Scientist: The target is a DNA-binding protein from Hyphomicrobiales: MGASNSLPVLIDEKDAAGRLGLSPRTLQAWRVSGGGPIYRKIGRRVAYAVEDLAVFVNAGVRTNTSEGVR

The starting antibody Fv, numbered sequentially along each chain, is: VH: EVQLQQSGAELVRPGALVKLSCKASGFTFTDYLMHWVKQRPEQGLEWIGRINPGEGVIIYDPKFQGKASITADTSSNTAYLQLSSLTSEDTAVYYCARVSLRGRGGPMDYWGQGTSVTVSS VL: DIQMTQSPASLSVSVGETVTITCRASENIYKLLAWYQQKQGKSPQLLVYAADKLADGVPSRFSGSGSGTQYSLKINSLQSEDFGNYYCQHLNLLPPFTFGGGTKLEIK

Modelled complex:
């Protein structure tokens, strides 16, 4: 049943970092600097939607060596 | 020029252990995830796992837990795949391939040339 | 685990024909899908990423499409250098990052 998927699938920071191949420290740093995936606050906790992580990954994909300059 | 230079062919006996290497050059090693892929003769591709050399984060396909051990040495820009308790099912070509972290992940845009491992008694 | 079902397993076609290769994922992979070409005796090479974006240097006769669980690679006006094996791979954020079973494209 796809109707229950109208709400985002949320995962915690540790899980999000693992899926991206990163440590949680990198996601924490990006939240300060502003360069990371869209995150959400639910109460005092930080959460990530799987769809927002996918958008982040797809938006930043590059296929040549010069992409590393920035 | 980007290069992933893999170690040479291995001929080993069942039960042995082998450690394959993948030396990176032409890019910043810690800006990329390194993946390992298995291809048995005349068969498709199987994903083994990946490592983030800068963070030390490693993930495996559960099928390779206990069989494969992935490591990296940032001082030599080299990723390693160790295979233990070898059987004939481990006879394959093993590839390393990179994925850009600066692109926030993505596809395997460069592949090593492959290392042939042959397990025979 | 996300399973990738690739079809057909093989095709025998002539130069100049148009072919379509498909991959079905067992769940939504959010366009986190790549296509690779592997010629005999060579390493795989990236053709398409993010489901529909061509890698640098890939001819425009290749195109990818799809979303959700259904994805396709289309090759218009097949050239002799296009024969070989083709694989899809999901890069959805849930490992293992499995490949489709492959499609062998042969000259008729």
């Amino acid at each position: 049943m796809g109707a229950s998927n109208s709400l985002p699938v949320l995962i915690d920071e540790k899980d999000a970092a693992g899926r991206l191949g990163l440590s949680p420290r990198t996601l924490q740093a990006w939240r300060v600097s502003g360069g990371g995936p869209i995150y959400r606050k639910i109460g005092r906790r930080v959460a990530y939607a799987v769809e927002d992580l996918a958008v982040f990954v797809n938006a930043g994909v590059r296929t040549n060596t010069s992409e590393g300059v920035r | 020029e980007v290069q992933l230079q893999q170690s040479g062919a291995e001929l080993v006996r069942p039960g042995a252990l082998v450690k394959l290497s993948c030396k990176a050059s032409g890019f910043t090693f810690t800006d990329y995830l390194m993946h390992w892929v298995k291809q048995r003769p005349e068969q498709g591709l199987e994903w083994i796992g990946r490592i983030n050399p800068g963070e030390g984060v490693i993930i495996y396909d559960p099928k390779f837990q206990g069989k494969a051990s992935i490591t990296a040495d940032t001082s030599s820009n080299t990723a390693y795949l160790q295979l233990s308790s070898l059987t004939s099912e481990d006879t394959a070509v093993y590839y390393c391939a990179r994925v850009s972290l600066r692109g926030r992940g993505g596809p395997m845009d460069y592949w090593g040339q492959g290392t042939s491992v042959t397990v025979s008694s | 685990d996300i399973q990738m079902t690739q079809s057909p397993a093989s095709l025998s076609v002539s130069v100049g024909e148009t072919v379509t290769i498909t991959c079905r994922a067992s769940e939504n992979i959010y366009k986190l899908l790549a296509w690779y070409q592997q010629k005999q005796g060579k390493s795989p090479q990236l053709l398409v990423y993010a489901a529909d974006k061509l890698a640098d240097g890939v001819p425009s006769r290749f195109s990818g499409s799809g979303s959700g669980t259904q994805y396709s690679l289309k090759i218009n006006s097949l050239q002799s250098e296009d024969f070989g094996n083709y694989y899809c791979q999901h890069l959805n954020l849930l490992p293992p990052f499995t490949f489709g079973g492959g499609t062998k494209l042969e000259i008729k």

Colleague: All structures and binding effects here are computed rather than measured.

Scientist: The first variant combines heavy P107M and light A50T. The proline rests on target V61, and the alanine grazes target N58. Does it gain or lose affinity?

Colleague: Neither, by prediction, so the starting design remains the parent. The pose shifts, methionine finds no lasting contact, and threonine still only grazes N58.

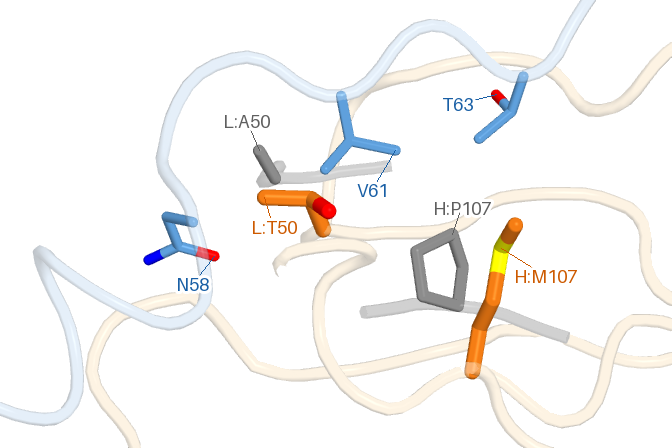
Light A50T and heavy P107M, old side chains gray and new orange, with target N58, V61 and T63 in blue. In every panel, a dashed line is a polar contact in that particular model; the text counts only contacts that most of the models share.

Scientist: Estimate whether light A50T with light A55L improves, impairs or maintains binding. The alanines brush target N58 and T63, respectively.

Colleague: It likely impairs binding, and no reliable pose emerges. The threonine is tolerated in the previous pairing, which casts suspicion on the bulkier leucine.

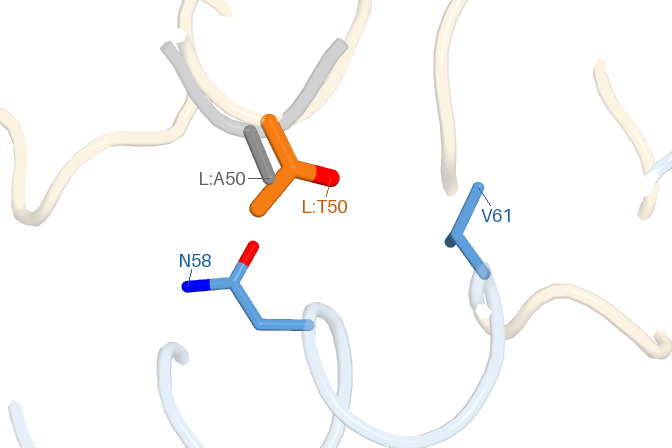
Light A50T with target N58 and V61.

Scientist: Next are heavy R104K and light L32V. The arginine hydrogen-bonds to target G35's backbone and lies against F56; the leucine touches target A54 and V57. True or false: binding falls below the parent's.

Colleague: False; it is predicted to bind better and becomes the parent. In a shifted pose, lysine skims target V57, A59, G60 and V61, while valine keeps leucine's partners. Light K31 and A50 engage target N58. Shorter side chains may let the light chain settle closer, though neither substitution is isolated.

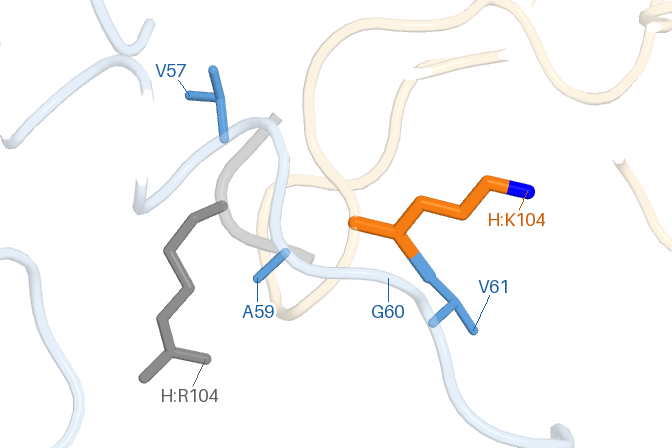
Heavy R104K, the old binder laid onto the new pose, with target V57, A59, G60 and V61.

Scientist: Where does heavy L33H with light L93Y stand? The heavy leucine covers target G21; the light one meets target R19, L53 and V57.

Colleague: Far behind the parent in the prediction, without a trustworthy pose. Rigid, more polar rings may fit poorly at either site.

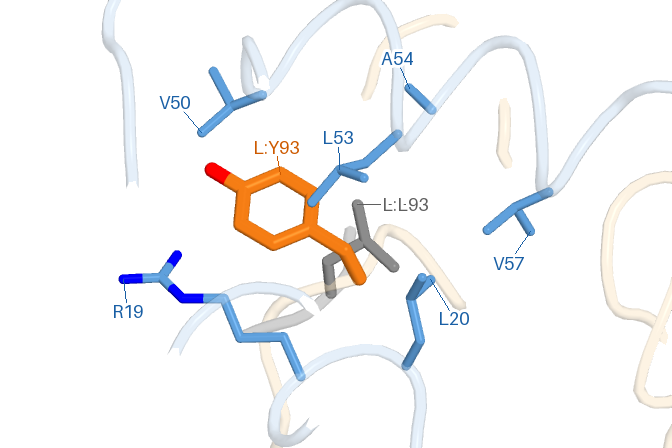
Light L93Y with target R19, L20, V50, L53, A54 and V57.

Scientist: Sort heavy K104L with light N92Y as stronger, weaker or unchanged. The lysine skims the target around G60; the asparagine has no stable partner.

Colleague: Much weaker, as modelled. No dependable pose emerges, and those sparse original contacts don't explain the drop.

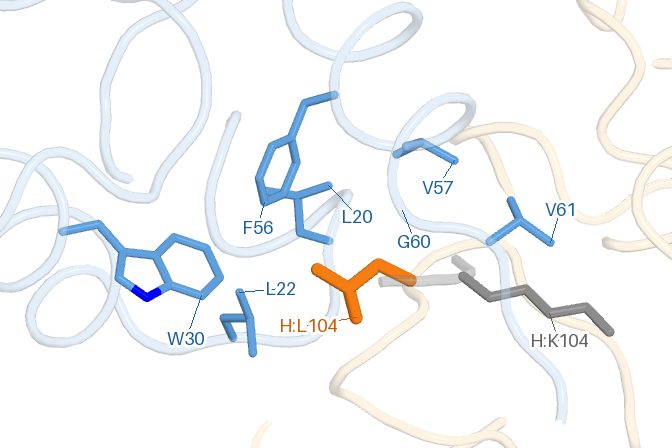
Heavy K104L with target L20, L22, W30, F56, V57, G60 and V61.

Scientist: Does heavy G103Q with light Y30R gain or lose affinity? The glycine shares a backbone hydrogen bond with target V61. The tyrosine lies across target V50, E51 and A54, its backbone bonding to N58.

Colleague: It loses a great deal of predicted affinity. The pose is uncertain, but arginine may replace the ring's flat packing surface poorly, despite the nearby glutamate. Glutamine could also contribute.

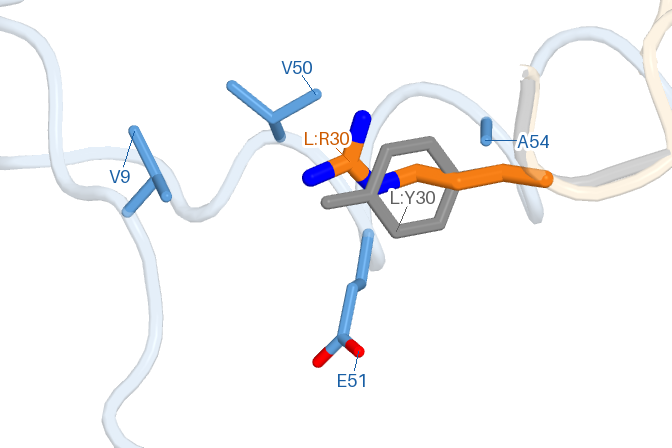
Light Y30R, laid onto the earlier design's pose, with target V9, V50, E51 and A54.

Scientist: Estimate the effect of changing that same tyrosine through light Y30F, alongside light L91I, where the leucine makes no lasting contact.

Colleague: It likely improves binding, and both substitutions carry forward. Phenylalanine keeps tyrosine's contacts, so the hydroxyl seems dispensable; isoleucine stays unengaged. Heavy V57 reaches target G21 and heavy R102 bonds to target G35's backbone, while heavy G105 loses its backbone bond to target V57. Either substitution could be responsible.

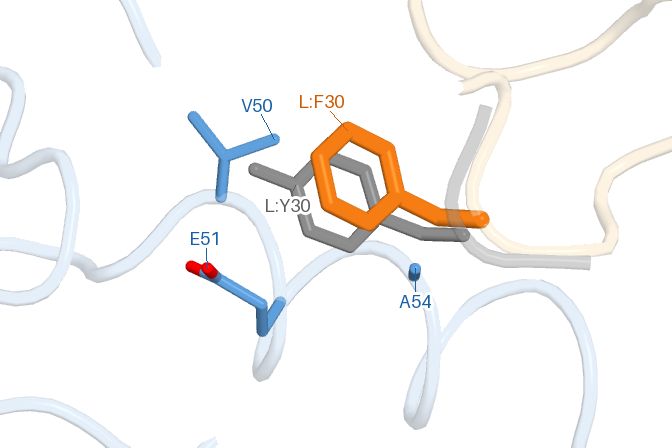
Light Y30F with target V50, E51 and A54.

Scientist: Take heavy R50N with heavy L101A. The arginine hydrogen-bonds to the backbone of target G18 and R19; the leucine presses on target L22. True or false: this binds less well.

Colleague: True, far less well by prediction. Asparagine loses those bonds and alanine scarcely reaches L22, although heavy V57 now meets it. Both replacements may be too short.

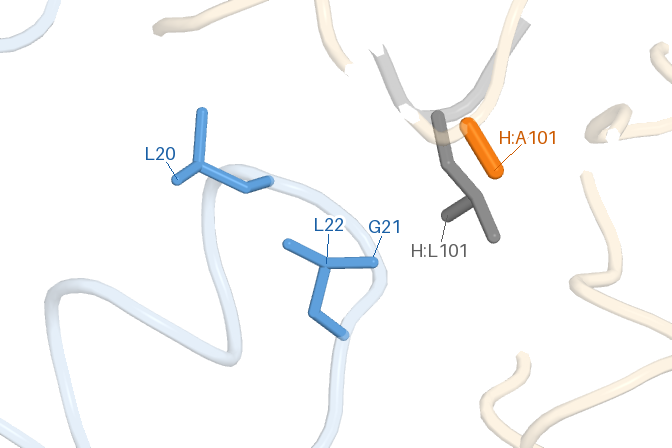
Heavy L101A with target L20, G21 and L22.

Scientist: Where does light V32N with light Y49M stand? The valine sits against target A54; the framework tyrosine has no steady partner in this parent.

Colleague: Far behind, as computed, with no convincing pose. A polar amide against alanine's methyl group is a plausible cost, but methionine's share is unknown.

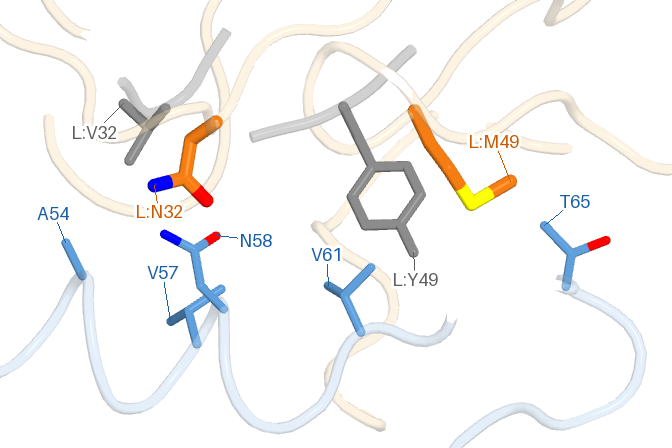
Light V32N and Y49M with target A54, V57, N58, V61 and T65.

Scientist: Heavy L33D alone replaces the leucine over target G21. Stronger, weaker or unchanged?

Colleague: A weaker predicted binder. Aspartate only brushes target L20, heavy R50 loses its bond to target G18, and heavy R102 leaves target W30. Glycine exposes the backbone, which probably suits a nonpolar cover better than a carboxylate that needs water.

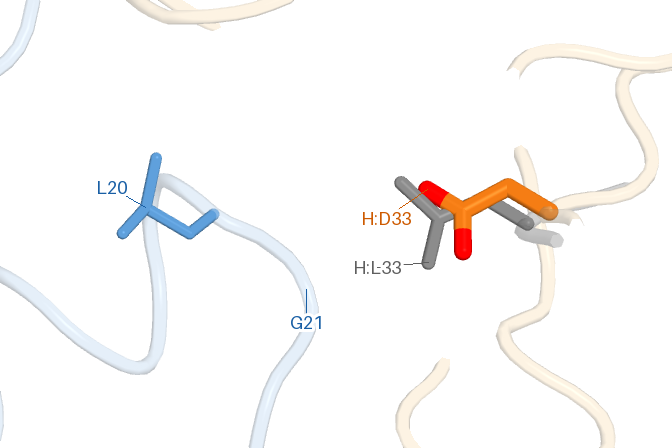
Heavy L33D with target L20 and G21.

Scientist: Light F30Y and V32L restore two starting residues. The phenylalanine spans target V50, E51 and A54, and the valine touches A54. Is affinity gained or lost?

Colleague: The predicted loss is large. As the pose shifts, tyrosine leaves target E51 and leucine trades A54 for V57. Light K31 releases target N58, and heavy R102 releases target W30 and G35. The smaller pair apparently fits this helix better.

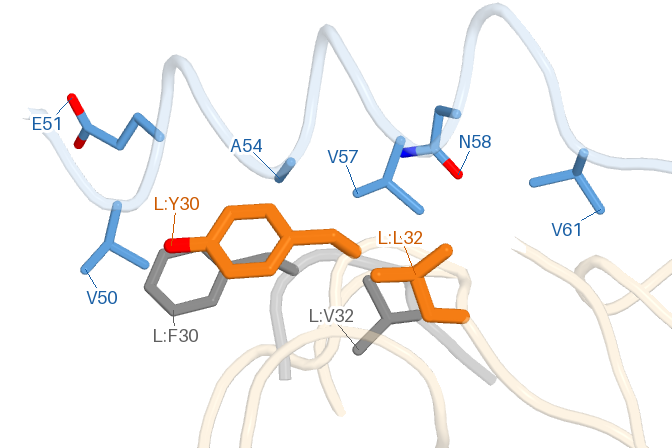
Light F30Y and V32L with target V50, E51, A54, V57, N58 and V61.

Scientist: Estimate the effect of heavy R50S with light A50Q. The arginine bonds to target G18 and R19; the alanine rests on target N58.

Colleague: It likely impairs binding severely. Glutamine adds a hydrogen bond to N58's backbone, but serine holds nothing, and the shifted pose takes heavy L33 off target G21. Both variants lacking this arginine fare badly, suggesting its long reach to backbone carbonyls matters, though neither changes it alone.

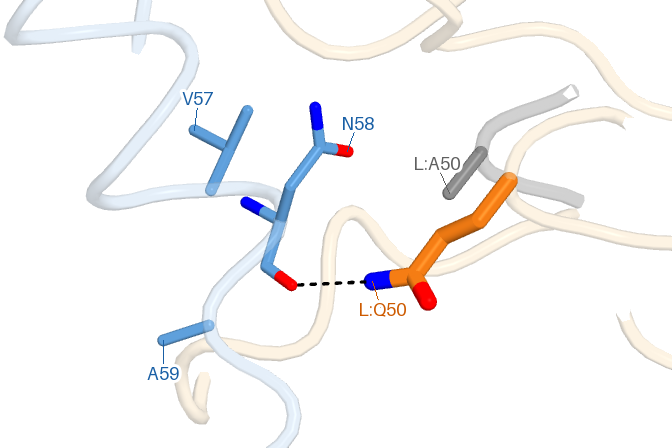
Light A50Q with target V57, N58 and A59.

Scientist: Light L93S replaces a leucine now lying against target L53 and A54. True or false: it no longer matches the parent.

Colleague: True; modelled binding is much poorer. Serine just grazes target R19 and V50, and the pose moves, rearranging heavy-chain contacts. This hydrophobic patch seems to need nonpolar bulk that serine lacks.

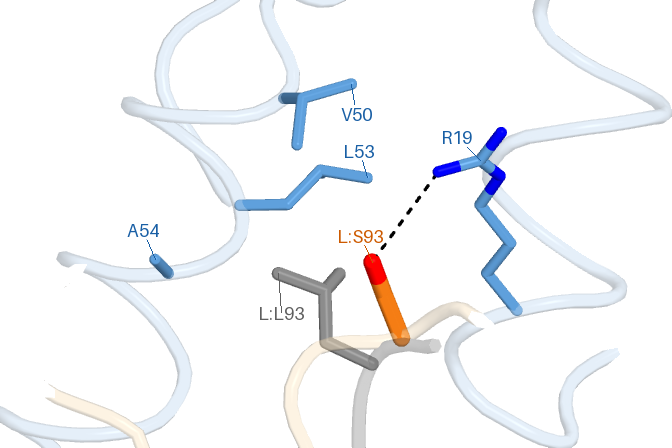
Light L93S with target R19, V50, L53 and A54.

Scientist: Where does heavy E55F stand? The glutamate lies against target L22 and S23, hydrogen-bonding to T26 and to S23's side chain and backbone.

Colleague: Behind the parent, by prediction. Phenylalanine touches only S23, and heavy V57 leaves target G21. The likely cost is the hydrogen bonds, which a carboxylate accepts well and this ring cannot replace.

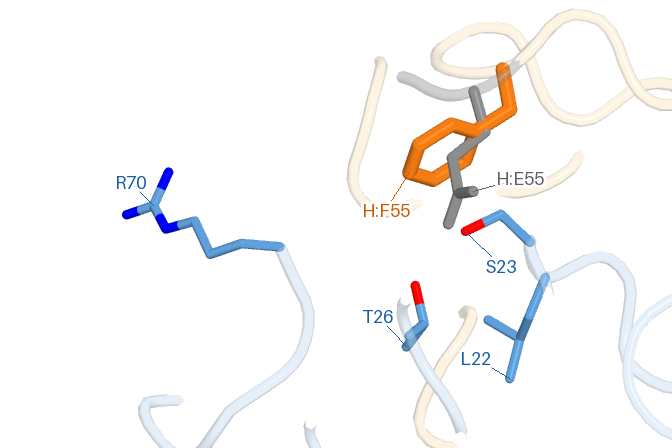
Heavy E55F with target L22, S23, T26 and R70.

Scientist: Heavy E55W changes that same glutamate, and light K53I replaces a lysine bonded to target N58's backbone. Is the pair stronger, weaker or unchanged?

Colleague: Much weaker, as computed. In a shifted pose, tryptophan meets target S23 and isoleucine meets target R62, while heavy V57 and R102 lose contacts. Packing apparently cannot repay the hydrogen bonds lost at both sites.

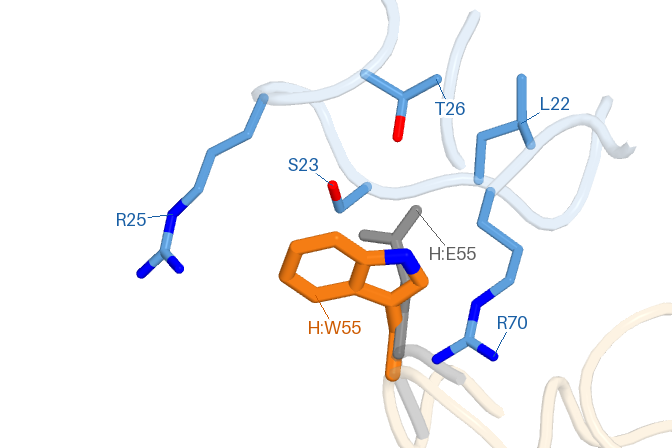
Heavy E55W with target L22, S23, R25, T26 and R70.

Scientist: Does heavy E55S with light A50S gain or lose affinity? The glutamate bonds to target S23 and T26, and the alanine touches target N58.

Colleague: It is predicted to lose heavily, and the pose is unresolved. Serine can hydrogen-bond but may lack glutamate's reach and charge; the light substitution could matter too.

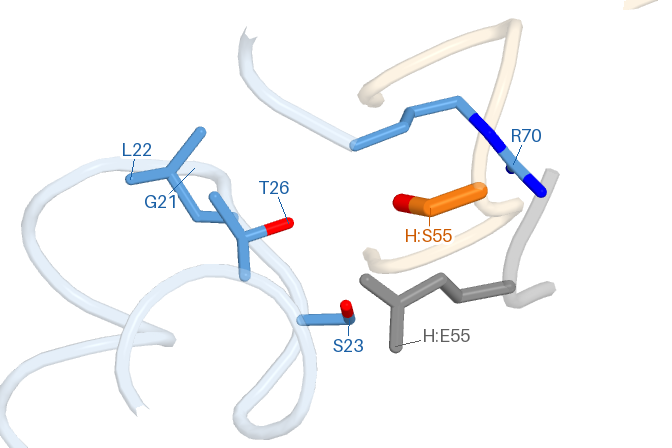
Heavy E55S with target G21, L22, S23, T26 and R70.

Scientist: Estimate the effect of heavy G105D with light Y49S. Neither original residue has a persistent contact in this parent.

Colleague: It likely maintains binding, so the parent stays. Aspartate finds no partner and serine merely brushes target V61, suggesting little is at stake at either position in this pose.

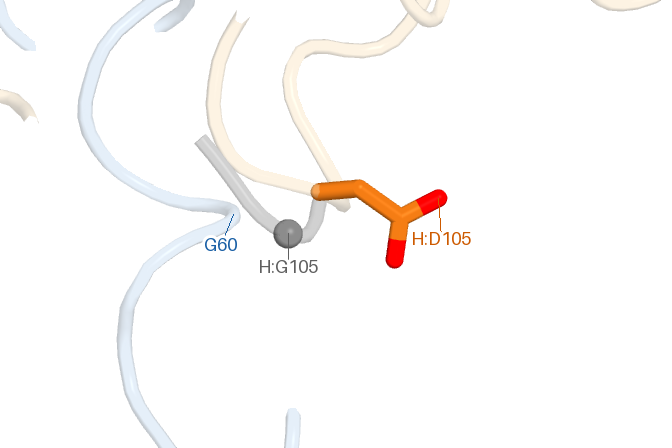
Heavy G105D with target G60.

Scientist: Heavy G103L replaces a glycine that now skims target V57 and G60. True or false: it binds less well than the parent.

Colleague: False; predicted binding improves, and it becomes the parent. Leucine only skims the same residues, but the pose shifts. Target V61 gains a backbone hydrogen bond with heavy L101 and packing from heavy R102, which leaves target W30 and G35. Heavy V57 reaches target L22, while light K31 releases target N58. The benefit probably comes from repositioning CDR-H3.

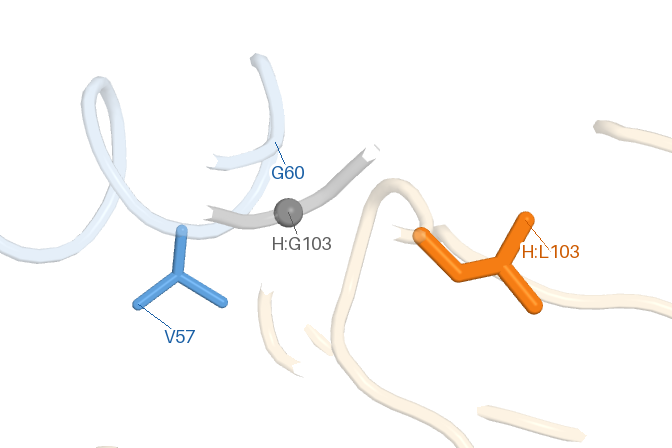
Heavy G103L with target V57 and G60.

Scientist: Which design is best overall?

Colleague: This one, carrying heavy G103L and R104K with light Y30F, L32V and L91I. It is predicted to bind far better than the start, with a confidently modelled interface: VH: EVQLQQSGAELVRPGALVKLSCKASGFTFTDYLMHWVKQRPEQGLEWIGRINPGEGVIIYDPKFQGKASITADTSSNTAYLQLSSLTSEDTAVYYCARVSLRLKGGPMDYWGQGTSVTVSS VL: DIQMTQSPASLSVSVGETVTITCRASENIFKVLAWYQQKQGKSPQLLVYAADKLADGVPSRFSGSGSGTQYSLKINSLQSEDFGNYYCQHINLLPPFTFGGGTKLEIK

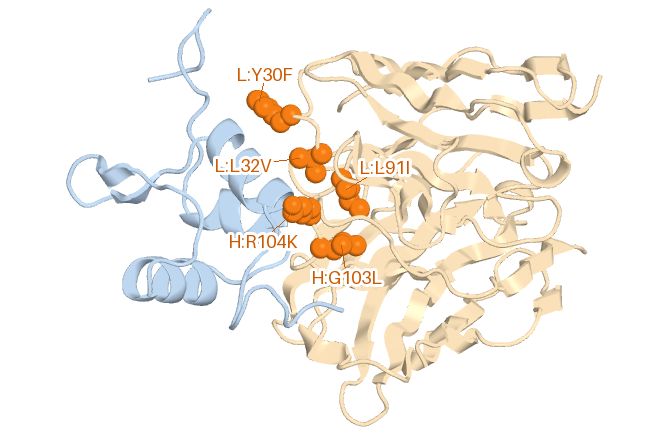
The whole final complex, target pale blue and binder pale orange, with side chains that differ from the start as orange spheres.

Scientist: What does this target want from a binder?

Colleague: Along target G18 to T26, the predictions favor hydrogen bonds with nonpolar cover. Heavy R50 donates to the backbone of target G18 and R19, heavy N52 bonds to target G21, and heavy E55 accepts from target S23 and T26. Heavy L33, V57 and L101 cover target L20 to L22.

On the target helix from V50 to N58, they favor well-sized hydrophobic side chains: a plain ring at light F30, compact valine at light V32 and leucine at light L93. In CDR-H3, they favor heavy L103 and K104, in a loop whose backbone bonds to target V57 and V61.

They disfavor an acid at heavy 33, an aromatic at heavy 55 and a small polar residue at light 93. Paired substitutions also argue, less directly, against shortening heavy R50 or L101, or putting larger or more polar residues at light 30 and 32.